# Reading a minibinder's interface with a DUF2849 protein

The starting design is a 77-residue minibinder that lies across the loops, strands and one helical stretch of its target, a DUF2849 domain-containing protein from Alphaproteobacteria. Every structure and binding outcome here is computed, and none has been checked in the laboratory.

Target sequence: MARAFRPVVLTANDLVEGDVVWWTGTVWSRDVAEAAVFETPEAAEAAEAALNTPEHAACTVGIVRVEVEMRDGAPFPTLRREQIRAERRPTFDYLPTSKVSEAA

Starting binder: GVIIADVFLSKKGTLHITLYDEDDNPPPPLPKLDENNGGYLRVPVSKDASREEVIREVRRVLREYLPFKDLRIELQQ

This is the structural model for those sequences.
Amino acid sequence: MARAFRPVVLTANDLVEGDVVWWTGTVWSRDVAEAAVFETPEAAEAAEAALNTPEHAACTVGIVRVEVEMRDGAPFPTLRREQIRAERRPTFDYLPTSKVSEAA
Amino acid sequence: GVIIADVFLSKKGTLHITLYDEDDNPPPPLPKLDENNGGYLRVPVSKDASREEVIREVRRVLREYLPFKDLRIELQQ
């Protein structure tokens, strides 16, 4: 039995703000539901190569392929760490040196 | 167990830290920081911090919340 290729999306971090972003096929979006899904290794490699340009290197960092499965018509990362990145959940800033504002 | 910290320093001087173990499970929610998700942190630093300064800051911050875990820090460029 041959191993099946799992669909992938492309993710990165925004260079300036650091936010997690997902490639839609035309722009970077903060919403994984808008991500372009590549269903063959050839399509994924072509898309990744097309992003290897100075234009994209000027605005993103760490472009990688992420395996997904489709849930409710949207891509859902199979790895928990990528699910956390896709949640776009705000976190508190870590501010131990700003304890002066802690006057609670 | 080992906790992996994937770290990215934004141009504006914020570390974006994603935490997971080798089984791809996040640590428990961190008290006082994220009641819903202990797997993602933002830490202010100098935007000009060197690689070594970033690694030290990440270790210092995470030691406060994960004092008994081995850390593997993976810094994105």

The binder's first two strands and their connecting loop meet target Asn13 and Leu15 through Gly18. Binder Tyr20, Asp24 and Pro26 face the target between Leu79 and Ile84, while the binder's third strand and helix meet target Tyr94.

## Around target Thr91 and Arg81

Binder loop residue Asp34 grazes target Thr91, and binder helix residue Val61 rests against target Tyr94. Is Asp34Asn with Val61Ile predicted to hold the target more firmly than the starting design does?

No, about as firmly. Asn34 brushes target Phe92, and the slightly larger Ile61 keeps the Tyr94 contact. The starting design remains the running best.

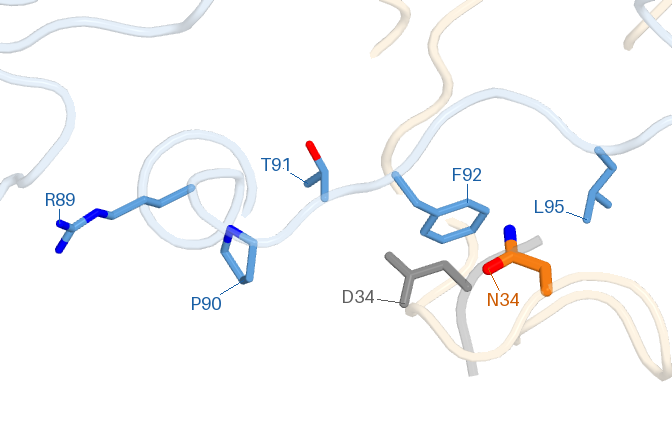
Asp34Asn near target Thr91 and Phe92, with the old side chain gray, the new one orange and target residues blue. In every panel, a dashed line is a polar contact in that particular model; the discussion ignores those that don't recur across predictions.

The next step pairs Asp34Asn with Ile55Val, at a binder helix position without steady target contact. Should this variant be classed as affinity-enhancing, affinity-reducing or neutral in the model?

Neutral in the model, and it is not kept. Neither new residue engages the target steadily, which may explain the indifference.

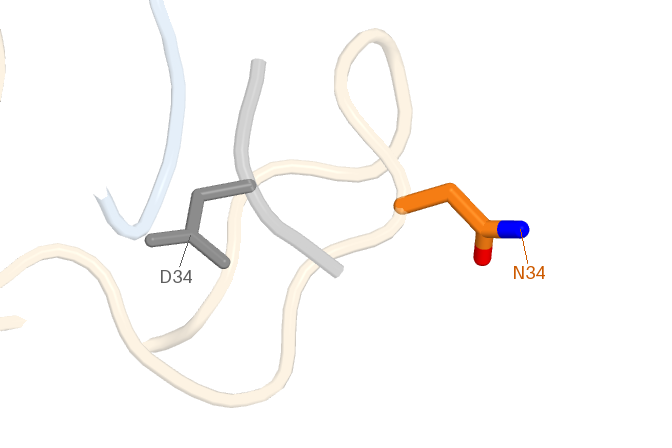
Asp34Asn, with the old binder laid onto the new pose and no target residue near enough to draw.

Binder Tyr40, on the third strand, lightly touches target Ile84, Arg89 and Thr91. How does Tyr40Phe look for predicted binding?

Poor: predicted binding deteriorates, the binder's placement becomes uncertain, and Tyr40 stays. Only a hydroxyl is removed, so that polar group may matter more than the light contacts suggest.

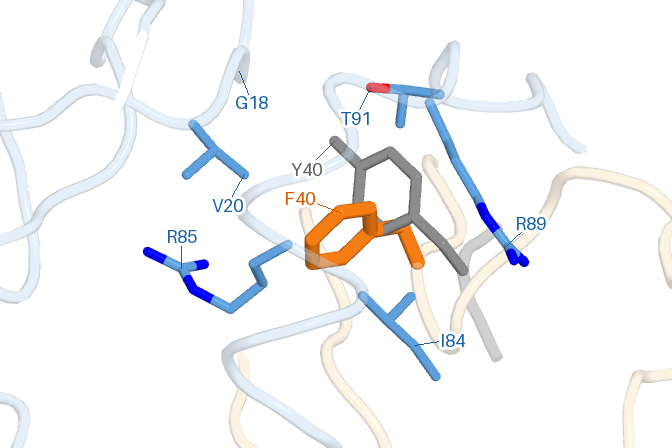
Tyr40Phe among target Val20, Ile84, Arg85, Arg89 and Thr91.

Binder Glu74, on the fourth strand, makes no lasting target contact. Is Glu74Arg predicted to strengthen or weaken binding?

It is predicted to strengthen it, and becomes the running best. Arg74 lies near target Arg81, a pairing of like charges that would normally repel, so the contacts do not explain the gain.

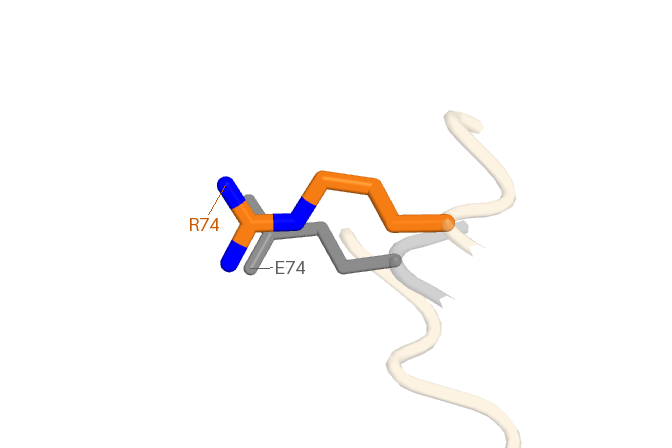
Glu74Arg, with no target residue close enough to be drawn.

Binder Asp34 still skims target Thr91. Would Asp34Asn alone be preferred over the running best in the model?

No, the running best is predicted to bind far better, and the variant finds no reliable placement. This substitution was tolerated in earlier pairs that lacked Arg74, so its effect may depend on the rest of the binder.

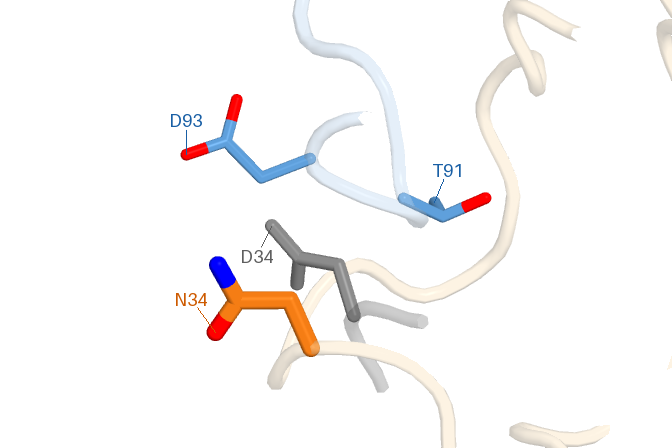
Asp34Asn beside target Thr91 and Asp93.

## Along target Asn13 to Gly18

Binder loop residue Lys12 lies against target Val16 and Glu17, with a backbone hydrogen bond to the former and a salt bridge to the latter. Binder Gln77 grazes target Val61. Does Lys12Arg with Gln77Asn leave the target more firmly bound in the prediction?

No, predicted binding is about as firm, and the pair is dropped. Arg12 keeps the positive charge and lysine's contacts, and Asn77 remains peripheral, though binder Pro44 leaves target Tyr94.

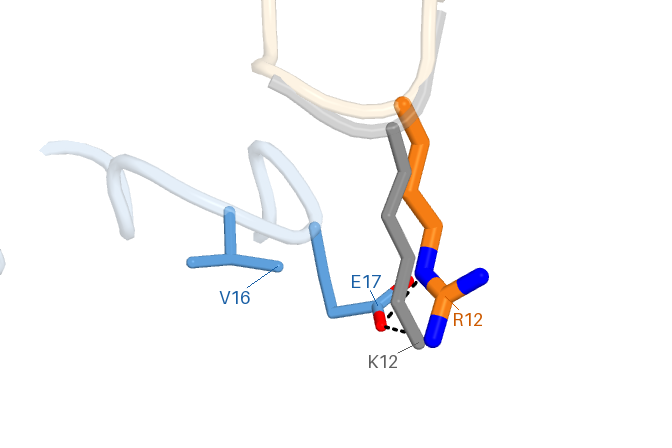
Lys12Arg beside target Val16 and Glu17.

Binder Phe8, on the first strand, rests against target Asn13, Leu15, Gly18 and Val61. Binder Arg42, on the third, only brushes target Asp19, Arg88 and Pro90 through Tyr94. Is Phe8Val with Arg42Ile expected to enhance affinity, reduce it or be neutral?

It is expected to enhance affinity greatly, and becomes the running best. Val8 keeps Asn13 and Val61, Ile42 meets Pro90, and binder Thr18 gains contact with target Arg85. Compact hydrophobic side chains may let the surfaces settle together, but neither substitution can be credited separately.

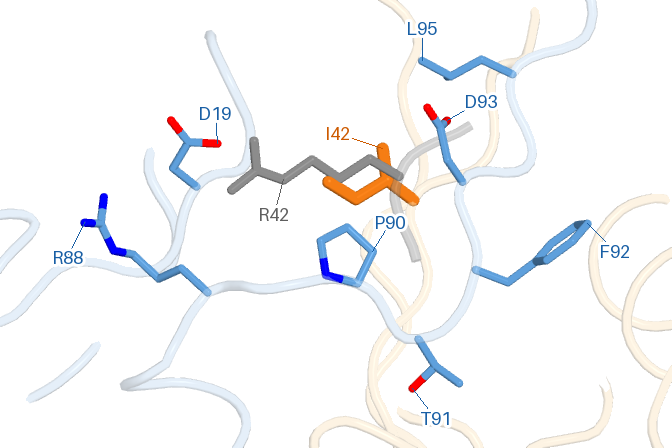
Arg42Ile near target Asp19, Arg88, Pro90 and Asp93.

Binder Val8 now sits against target Asn13 and Val61, and binder Gln76 grazes that same valine. What is the predicted outlook for Val8Tyr with Gln76Met?

Poor, with weaker predicted binding, so neither is kept. Tyr8 reaches target Gly18 and hydrogen-bonds to the Leu15 backbone, while Met76 has no steady contact. The binder shifts, and its Pro26 leaves target Ile84. Restoring a bulky ring may disturb the fit despite the new bond.

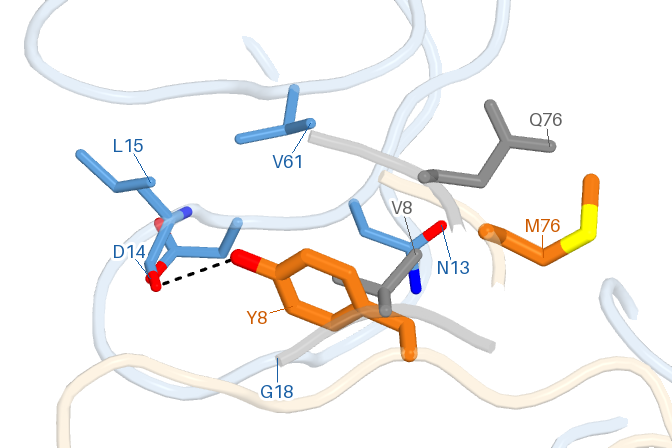
Val8Tyr and Gln76Met, shown with target Asn13, Leu15, Gly18 and Val61.

Binder His16, on the second strand, hydrogen-bonds to the backbone of target Glu17 and Gly18, while binder Gln77 skims target Val61. Is His16Lys with Gln77Phe predicted to strengthen or weaken binding?

It is predicted to weaken it greatly, leaving no dependable pose, and is discarded. A flexible lysine may fail to reproduce the ring's hydrogen bonds, although Phe77 could also contribute.

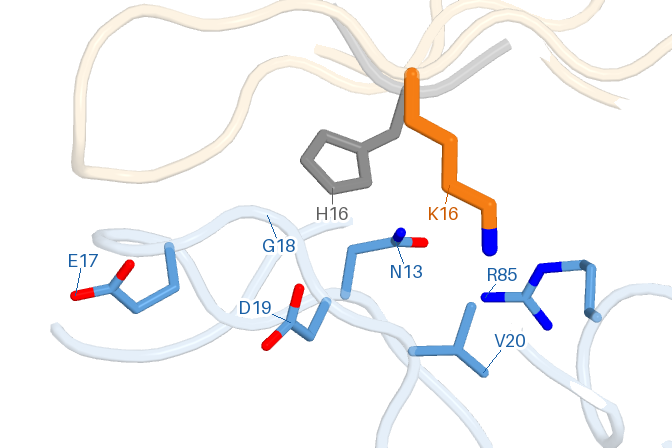
His16Lys near target Glu17, Gly18 and Asp19, with the variant laid onto the earlier design's pose.

## Facing target Glu17 and Arg81

Binder Lys12 pairs with target Glu17, and binder Tyr20, on the second strand, lies against target Arg81. Would the model prefer Lys12Arg with Tyr20Glu over the running best?

No, the running best is predicted to bind far better. Arg12 preserves its contacts, but the pose shifts: binder Glu20 and Asp6 form salt bridges to Arg81, while binder Asp24 loses its own. Since Arg12 was tolerated earlier, Glu20 is the likelier cause, perhaps by competing for Arg81.

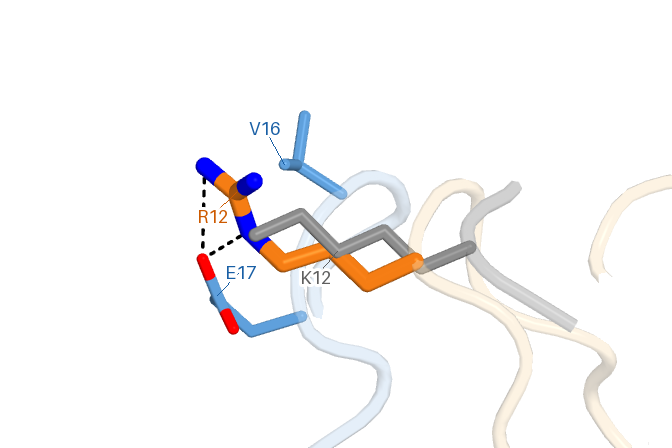
Lys12Arg next to target Val16 and Glu17.

Binder loop residue Asp24 nestles against target Leu79, Arg80 and Arg81, hydrogen-bonding to both arginines' backbones and forming a salt bridge with Arg81. Binder Lys12 bridges to target Glu17. Is Lys12Ala with Asp24Gly expected to hold the target more firmly?

No, much less firmly in the prediction, and both are rejected. The binder shifts, and these positions retain only backbone hydrogen bonds, to target Val16 and Arg81 respectively. Losing the side-chain packing and charge pairs probably accounts for the drop.

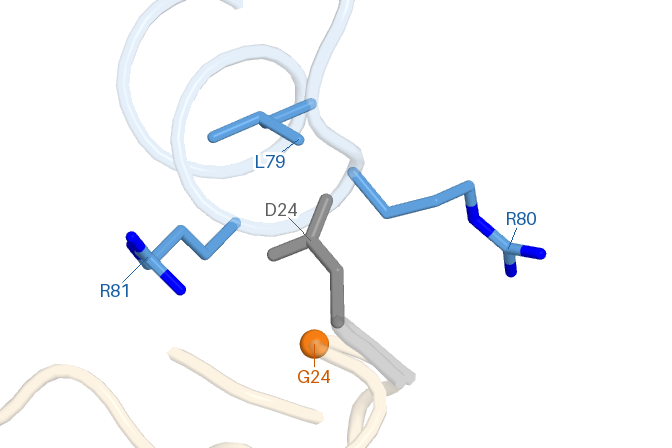
Asp24Gly beside target Leu79, Arg80 and Arg81.

The next step changes only binder Lys12, the partner of target Val16 and Glu17. Is Lys12Leu computed to be affinity-enhancing, affinity-reducing or neutral?

Affinity-reducing in the computation, so lysine stays. Leu12 keeps the packing and backbone bond but cannot form the salt bridge, suggesting that the charge matters. Binder Pro26 also loses target Ile84.

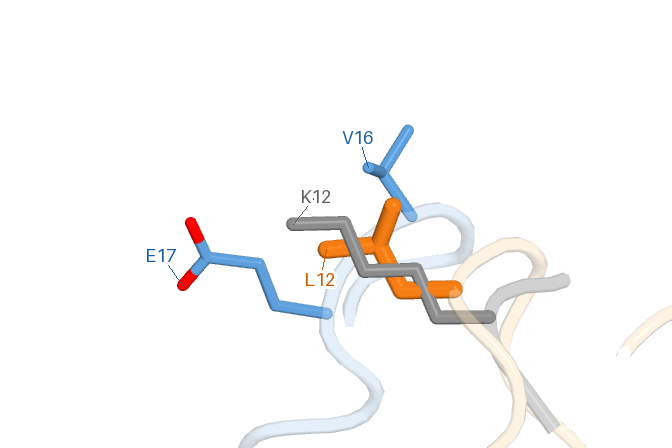
Lys12Leu against target Val16 and Glu17.

Binder Asp24 still engages target Leu79 through Arg81. How does Asp24Arg look for predicted binding?

Very poor: predicted binding falls sharply, and aspartate stays. Arg24 merely grazes Arg80, and the shifted binder loses contacts with target Val61 and Ile84. Like glycine, arginine cannot supply the negative charge that this basic patch appears to favor.

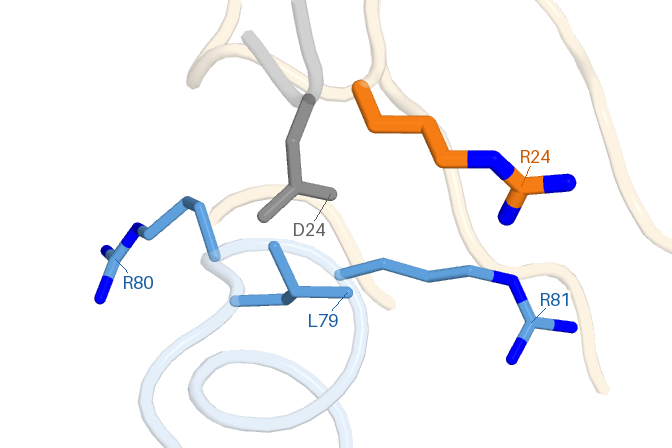
Asp24Arg facing target Leu79, Arg80 and Arg81.

## From target Ile84 to Tyr94, and the Leu15 loop

Binder loop residue Gly39 lightly touches target Ile84 and Thr91. Is Gly39Ser predicted to strengthen or weaken binding?

It is predicted to weaken it greatly, and is not kept. Ser39 makes the same light contacts, but binder Thr18 loses target Arg85. The loop may need glycine's small size or backbone freedom.

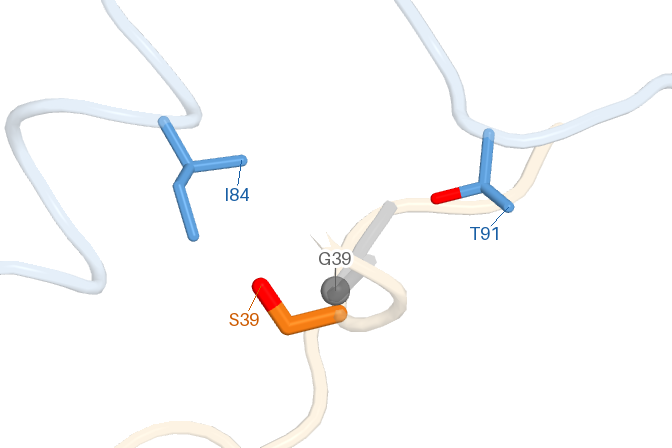
Gly39Ser near target Ile84 and Thr91.

Binder Ile3, on the first strand, has no steady target contact, while binder Val61 rests on target Tyr94. Would Ile3Met with Val61Leu be preferred in the model?

Yes, it is predicted to bind better and becomes the running best. The pose shifts, neither new residue steadily touches the target, and binder Ile42 leaves target Pro90. The contacts offer no explanation, though altered packing within the binder is possible.

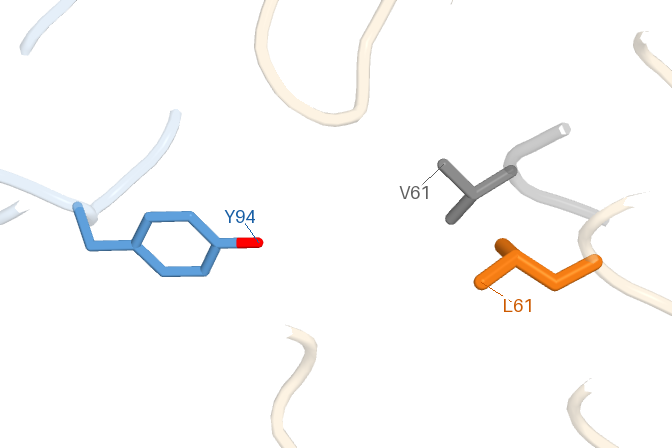
Val61Leu shown with target Tyr94.

Binder Lys11 lies against target Leu15 and Val16, bonding backbone to backbone, beside the salt bridge from binder Lys12 to target Glu17. Does Lys11Arg with Lys12Arg give a firmer predicted hold?

No, the predicted hold is less firm, so both lysines stay. The arginines preserve these contacts, but the pose shifts. Their extra bulk may be responsible, though the local contacts show no cause.

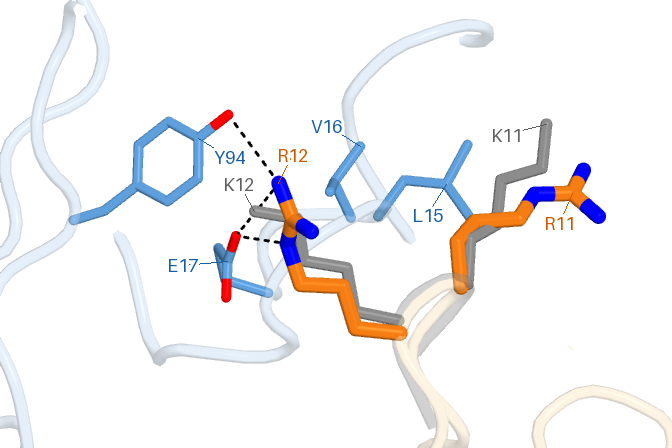
Lys11Arg and Lys12Arg near target Leu15, Val16 and Glu17, with the old binder laid onto the new pose.

Binder Ser10, on the first strand, sits against target Glu17, and binder Ile42 brushes target Thr91 and Tyr94. Is Ser10Phe with Ile42Val expected to enhance affinity, reduce it or be neutral?

It is expected to reduce affinity greatly and is discarded, with the binder's placement left uncertain. Phenylalanine may crowd a site that suits serine, but Val42 cannot be excluded as a cause.

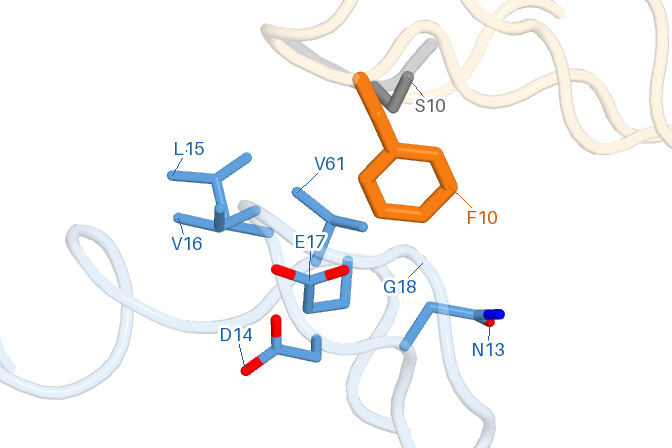
Ser10Phe near target Asn13 through Gly18 and Val61.

## The whole interface

The best design carries Ile3Met, Phe8Val, Arg42Ile, Val61Leu and Glu74Arg. It is predicted to bind far better than the start, with a confidently modelled interface.

Final binder: GVMIADVVLSKKGTLHITLYDEDDNPPPPLPKLDENNGGYLIVPVSKDASREEVIREVRRLLREYLPFKDLRIRLQQ

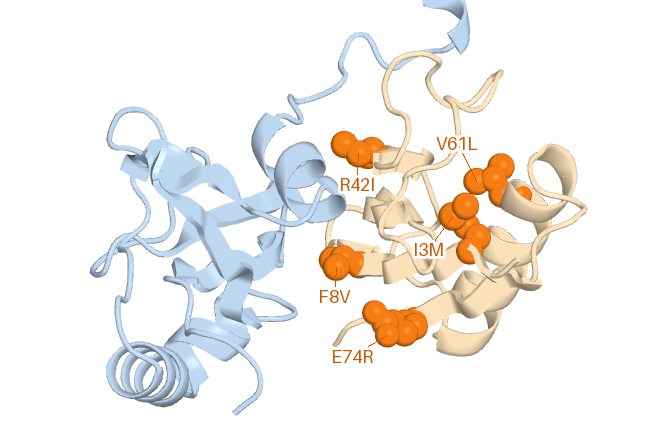
The final complex, with the target pale blue, the binder pale orange and side chains that differ from the start as orange spheres.

Along target Leu15 to Gly18, the predictions favor backbone pairing through binder Lys11 and Lys12, a positive charge at binder position 12 facing Glu17, and hydrogen bonds from binder His16. Compact binder side chains, Val8 and Ser10, appear to suit this edge, though the evidence comes from paired substitutions.

At target Leu79 to Arg81, they favor acidic Asp24 on the binder, with aromatic Tyr20 against Arg81. Binder Pro26 covers target Ile84, binder Thr18 meets target Arg85, and binder Tyr40 rests against target Val20, Arg85 and Arg88.

The predictions argue against removing the binder's charge at position 12, reversing it at 24, deleting the Tyr40 hydroxyl, replacing Gly39 with serine or neutralizing Asp34 alongside Arg74. More tentatively, they disfavor bulky rings at binder positions 8 and 10, lysine at 16, an acid at 20 and arginines at both 11 and 12.